Q: The target is the endoribonuclease YbeY from a candidate division TA06 bacterium.

Its sequence is: MEIYVKGLPEKCGVKPGDVKQIARHVLTKEEVDCELAVIFVDDAAMSDLNHQYTKREGTTDVLAFSAREGKDSEYSGHVLGDVFVSLDRAREQAKELGHSFRRELLFLVLHGLLHLLGYDHKSMPKKIERLEKELAILPIRNKSRSRRKM

The starting minibinder, 69 residues long, is: MPEFLKFVSKYPLYLITSFQANRIGREAKKKGQLKEFFEFAEKVIKEKEEKGLKEDAEEVRKVVEKFKQ

Where does the binder sit?

A: It covers target strands bearing Tyr4, Phe65 and Asp82, and a helix bearing Ala45, Asp48 and Leu49. All structures and binding effects here are computed predictions, not measurements.

Q: What does Leu15→Glu do to the binder?

A: This loop leucine rests on target Ala45 and Leu49. The design falls far behind the start in the prediction. No reliable pose emerges, probably because a charge suits that hydrophobic patch poorly.

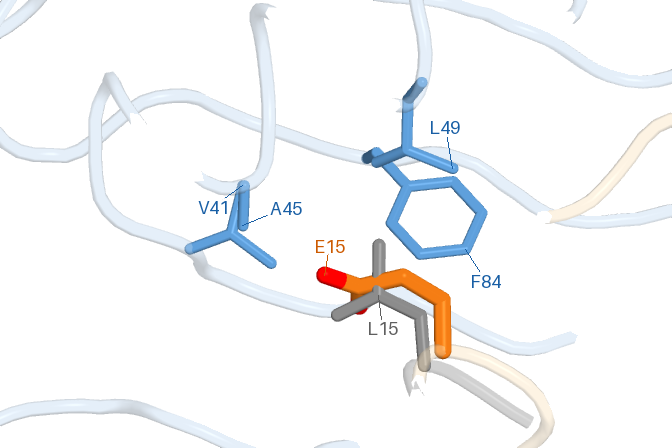
Leu15→Glu near target Ala45 and Leu49, with the old side chain gray, the new one orange and target residues blue. Dashes in these pictures mark polar contacts in a single prediction; the text counts only contacts that most of the models share.

Q: What about Pro12→Ser/Arg26→Tyr?

A: Loop residue Pro12 lies against target Asp48, Leu49 and Gln52, while Arg26, in helix 2, forms a salt bridge with target Glu35. The calculation strongly disfavors the pair. The binder's placement becomes uncertain, and either replacement could be responsible.

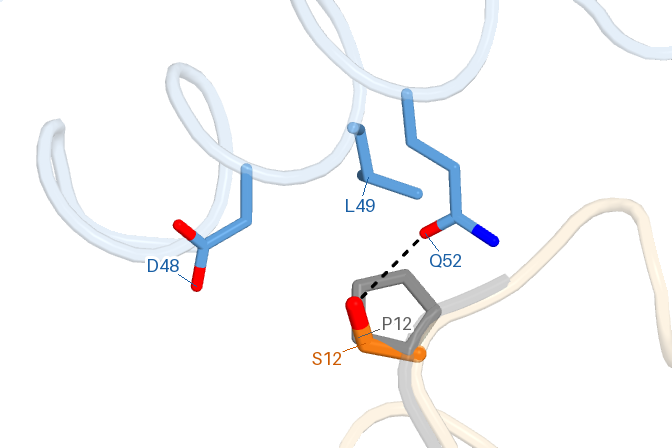
Pro12→Ser beside target Asp48, Leu49 and Gln52.

Q: And Pro12→Gln/Glu59→Ala?

A: This changes the same proline and a helix 4 glutamate that pairs with target Lys6. It underperforms badly in silico, with no dependable pose. Lost loop rigidity or lost charge pairing may contribute.

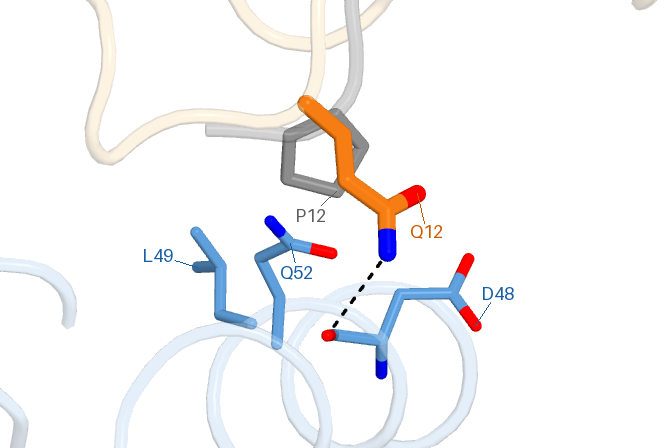
Pro12→Gln with target Asp48, Leu49 and Gln52.

Q: How does Tyr11→Met/Gln20→Phe fare?

A: Loop residue Tyr11 and helix 2 residue Gln20 both hydrogen-bond to target Asp82, and the tyrosine also contacts target Phe65 and Phe84. The prediction puts this design far behind. Methionine keeps those aromatic neighbors and phenylalanine lies against the aspartate, but both hydrogen bonds vanish, plausibly leaving a covered charge short of partners.

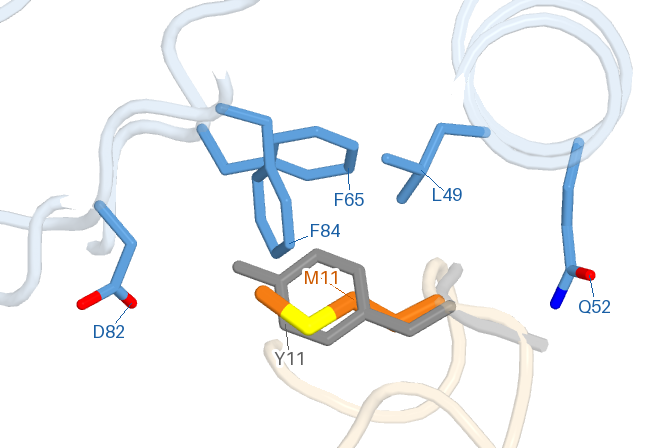
Tyr11→Met among target Phe65, Asp82 and Phe84.

Q: What happens with Lys10→Phe/Gln20→Val?

A: Lys10, in helix 1, touches target Tyr53 and Phe65, and Gln20 bonds to target Asp82. The design comes out about level in the prediction, so the start is retained. Phe10 keeps the tyrosine contact and a backbone hydrogen bond to target Gln52, while Val20 only grazes the aspartate. The glutamine's bond seems dispensable here, perhaps because binder Tyr11 remains.

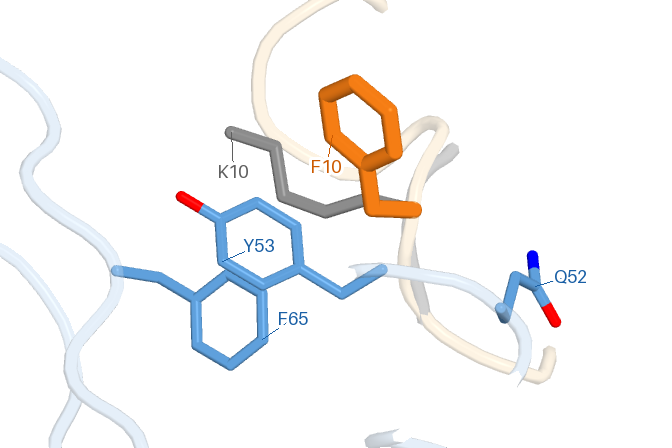
Lys10→Phe near target Gln52, Tyr53 and Phe65.

Q: What about Arg26→Phe alone?

A: The arginine's partner is target Glu35. This replacement is heavily disfavored by the calculation. Phenylalanine finds no lasting target contact, and binder Phe19 loses target Leu36, suggesting that the salt bridge helps seat helix 2.

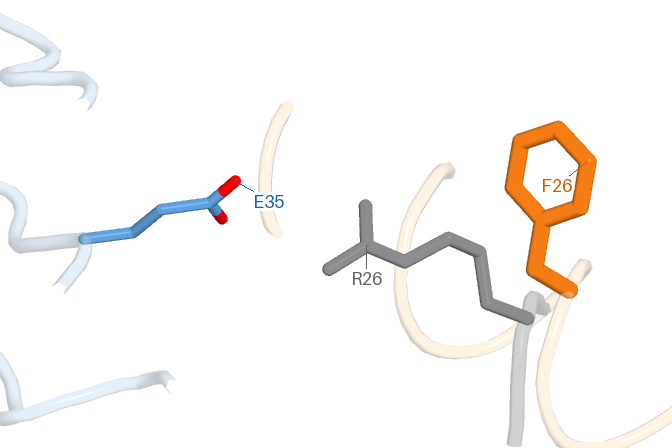
Arg26→Phe beside target Glu35.

Q: And Glu3→Ala/Pro12→Val?

A: Glu3, in helix 1, only brushes target Tyr75, while Pro12 sits on target Asp48, Leu49 and Gln52. The pair outperforms the start in silico and becomes the best design so far. Ala3 nestles against target Glu74 and Tyr75, binder Phe4 also reaches that tyrosine, and Val12 keeps the proline's partners, though backbone hydrogen bonds to target Gln52 are lost. Removing a negative charge near target Glu74 may help, but neither replacement is tested alone.

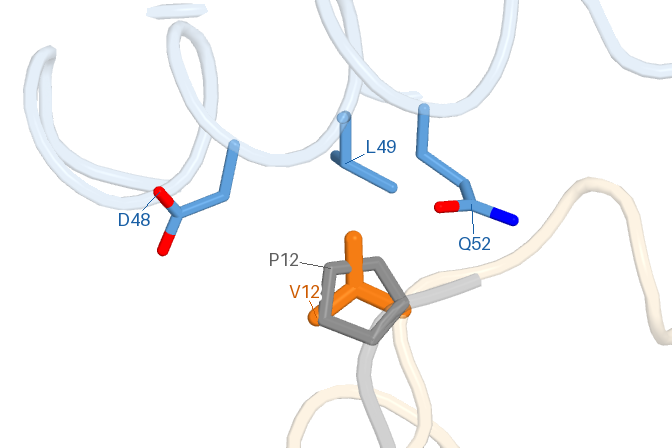
Pro12→Val against target Asp48, Leu49 and Gln52.

Q: From there, what does Val12→Pro/Arg23→Gln do?

A: Val12 contacts target Asp48, Leu49 and Gln52. Arg23, in helix 2, forms a salt bridge with target Asp82, hydrogen-bonds to target Tyr75 and touches target Val79. The design comes out ahead in the prediction, so Ala3, Pro12 and Gln23 carry forward. Gln23 hydrogen-bonds to target Glu35 and still meets Val79, while proline keeps the same neighbors. The new bond or a stiffer loop could explain the gain.

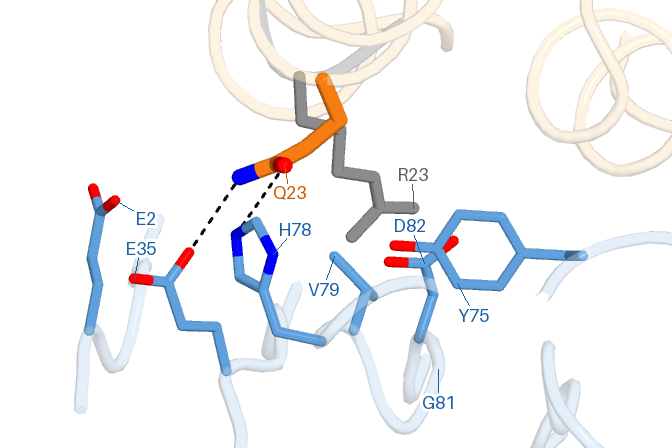
Arg23→Gln among target Glu35, Tyr75, Val79 and Asp82.

Q: How about Phe7→Ala/Asp56→Leu?

A: Phe7, in helix 1, covers target Phe65, Ser66 and Ala67, and Asp56, in helix 4, pairs with target Lys6. In silico, this greatly underperforms the best design so far. No convincing pose remains, possibly because a large ring and a salt bridge disappear together.

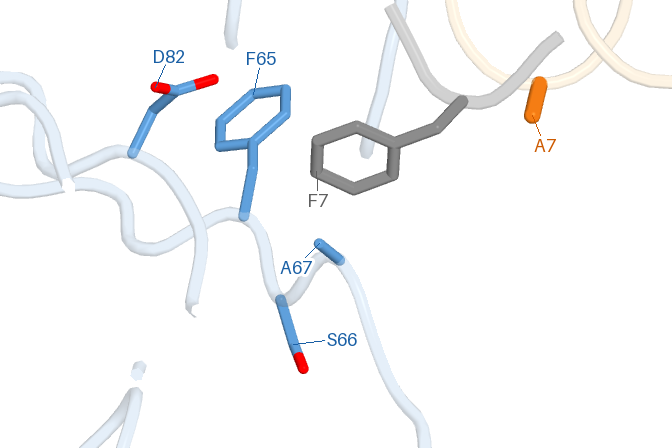
Phe7→Ala near target Phe65, Ser66 and Ala67.

Q: And Phe7→Thr/Phe19→His?

A: Alongside the same Phe7, this changes a helix 2 ring spanning target Glu2, Tyr4, Glu35, Leu36, Ala37 and Val79. The calculation disfavors it by a wide margin. Thr7 retains only target Phe65, His19 only target Tyr4, and binder Ala3 and Phe4 lose target Tyr75. Smaller, more polar side chains apparently cover these surfaces poorly.

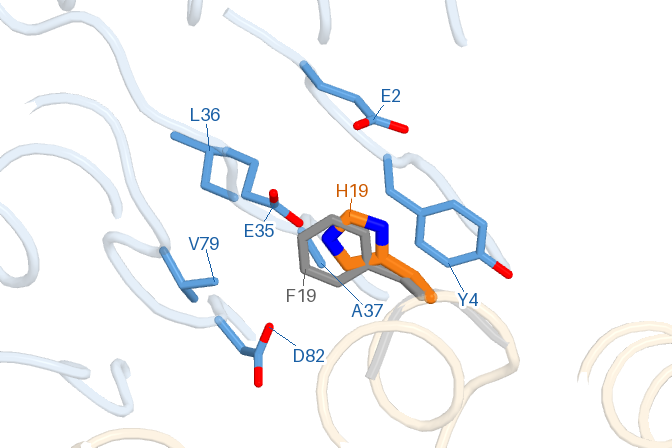
Phe19→His with target Glu2, Tyr4, Leu36 and Ala37.

Q: What comes of Phe7→Leu/Arg26→Val?

A: The ring lies over target Phe65, Ser66 and Ala67, and the arginine pairs with target Glu35. This design lands far behind in the prediction, without a trustworthy pose. Leucine may be a poor substitute for a flat ring, but losing the arginine could be enough.

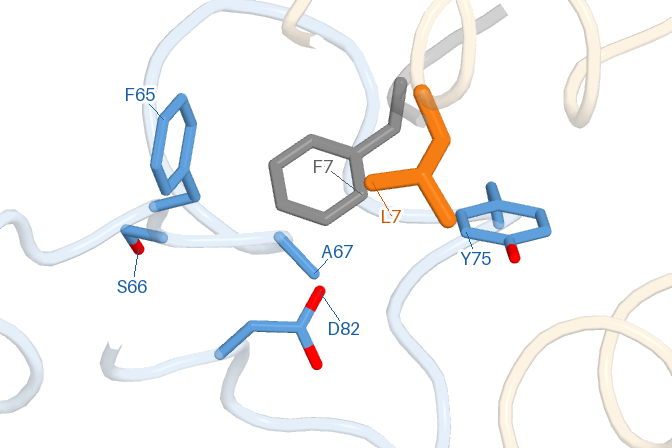
Phe7→Leu beside target Phe65, Ser66 and Ala67.

Q: What about Leu15→Asp/Phe19→Ile?

A: Leu15 meets target Ala45 and Leu49, and Phe19 spreads over the surface around target Tyr4 and Ala37. The pair underperforms severely in silico and cannot be placed reliably. An acid at position 15 probably mismatches the hydrophobic patch again, leaving the isoleucine's share unclear.

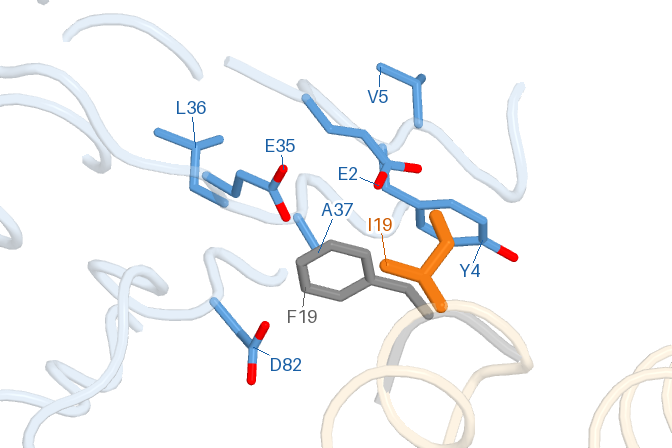
Phe19→Ile laid onto the earlier design's pose, near target Tyr4, Leu36 and Ala37.

Q: And Phe7→Met/Gln23→Ser?

A: Phe7 contacts target Phe65 through Ala67, while Gln23 links to target Glu35 and Val79. The calculation strongly disfavors this design. Met7 scarcely reaches target Ala67, and Ser23 only skims the glutamine's partners. Methionine may be too flexible and serine too short.

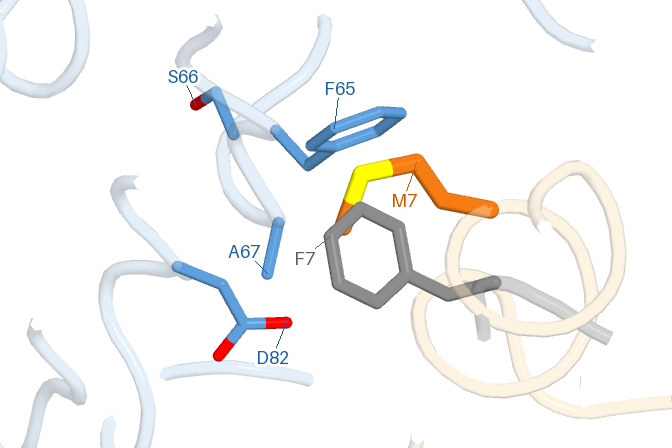
Phe7→Met with target Phe65, Ser66 and Ala67.

Q: What does Gln20→His do?

A: The glutamine hydrogen-bonds to target Asp82. Histidine is favored by the calculation and joins the best design so far. It keeps that bond and also rests against the aspartate, although binder Tyr11 loses a backbone bond to target Gln52. A compact ring offering both polarity and packing likely explains the gain.

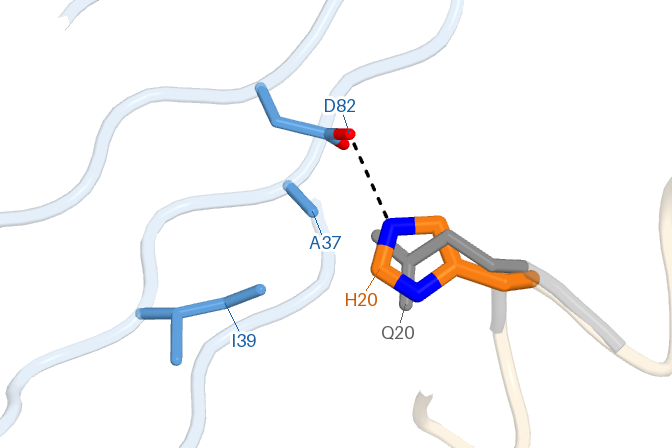
Gln20→His near target Ala37, Ile39 and Asp82.

Q: How does Lys10→Glu/His20→Trp compare?

A: Lys10 now leans on target Tyr53, and His20 engages target Asp82. The pair comes out far behind in the prediction, with no settled pose. Tryptophan may be too bulky, or glutamate may be repelled by this acidic target face.

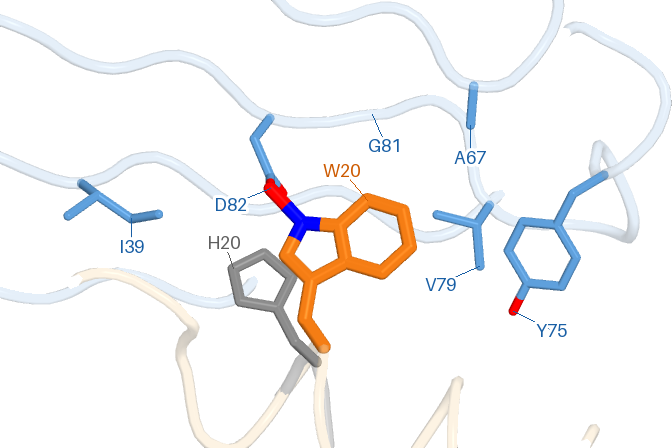
His20→Trp among target Ile39, Val79 and Asp82.

Q: What about Phe4→Val/Ser18→Leu?

A: Phe4, in helix 1, contacts target Tyr75 and Val79, while Ser18, in helix 2, hardly reaches target Tyr4. The design underperforms in silico. Leu18 gains contact with that Tyr4, but binder Val4, Phe19 and Gln23 all lose target Val79, which probably outweighs it.

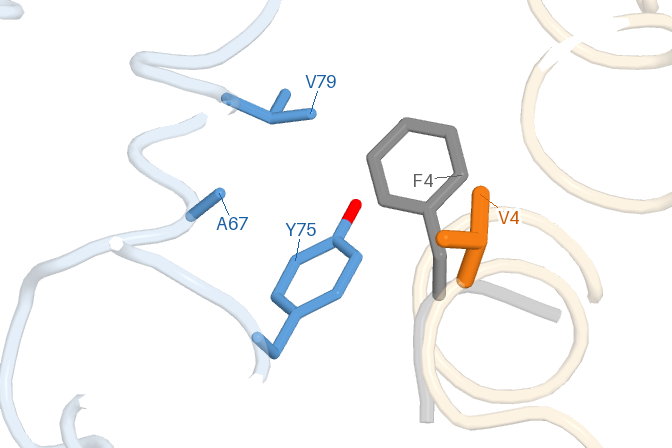
Phe4→Val beside target Ala67, Tyr75 and Val79.

Q: And Pro12→Val/Glu27→Val?

A: Pro12 rests on target Asp48 and Leu49, and Glu27, in helix 2, grazes target Tyr75. The prediction places this far behind. Val12 meets target Asp48 and Gln52 and Val27 meets the tyrosine, but the pose shifts and binder Phe7 loses target Phe65 and Ser66. Since Val12 appears in an earlier favored design, the cause may be Val27 or the changed surroundings.

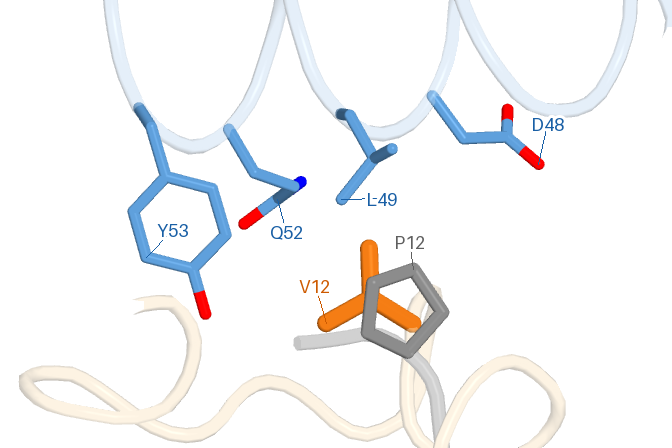
Pro12→Val near target Asp48, Leu49, Gln52 and Tyr53.

Q: What happens with Phe7→Tyr/Glu27→Lys?

A: Phe7 covers target Phe65 through Ala67, and Glu27 makes glancing contact with target Tyr75. The calculation disfavors the pair. Tyr7 hydrogen-bonds to target Asp82 but keeps only Ala67 of its old partners. Lys27 bonds to the backbone of target Tyr75 and touches target Ser76, while binder Phe4 loses target Val79. The new polar contacts seemingly fail to repay the lost packing.

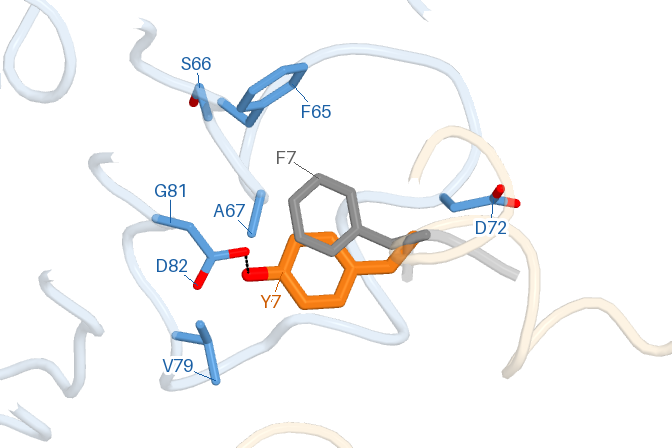
Phe7→Tyr among target Phe65, Ser66, Ala67 and Asp82.

Q: Which design is best overall?

A: Glu3→Ala/Gln20→His/Arg23→Gln, which far outperforms the start in silico and has a confidently predicted interface.

Its sequence is: MPAFLKFVSKYPLYLITSFHANQIGREAKKKGQLKEFFEFAEKVIKEKEEKGLKEDAEEVRKVVEKFKQ

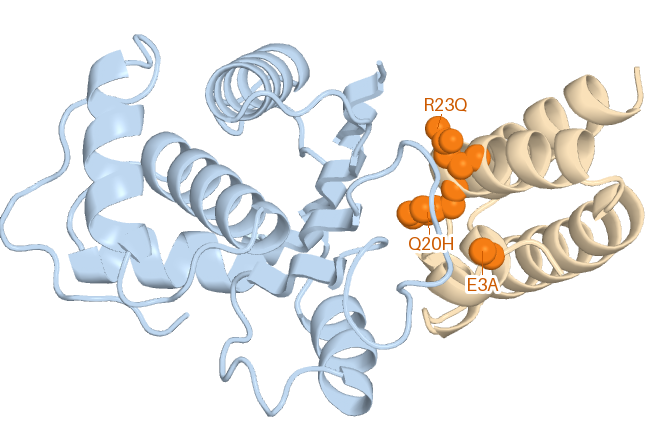
The final complex, with the target pale blue, the binder pale orange and side chains differing from the start as orange spheres.

Q: What does this target want from a binder?

A: The predictions favor hydrophobic coverage: binder Phe7 over target Phe65 through Ala67, binder Phe19 around target Tyr4 and Ala37, binder Phe4 on target Tyr75 and Val79, and binder Pro12 and Leu15 on the target helix. Among these, only Leu15 is tested alone. They also favor hydrogen-bonding rings, binder Tyr11 and His20, at target Asp82, and, on evidence from paired replacements, a small neutral residue at binder position 3 and glutamine at 23.

The favored designs keep binder Asp56 and Glu59 opposite target Lys6, and retain binder Arg26, although its salt bridge is not among the final contacts. The predictions argue against acids at position 15, against shrinking the interface phenylalanines, and, less certainly, against bulky hydrophobic rings at position 20.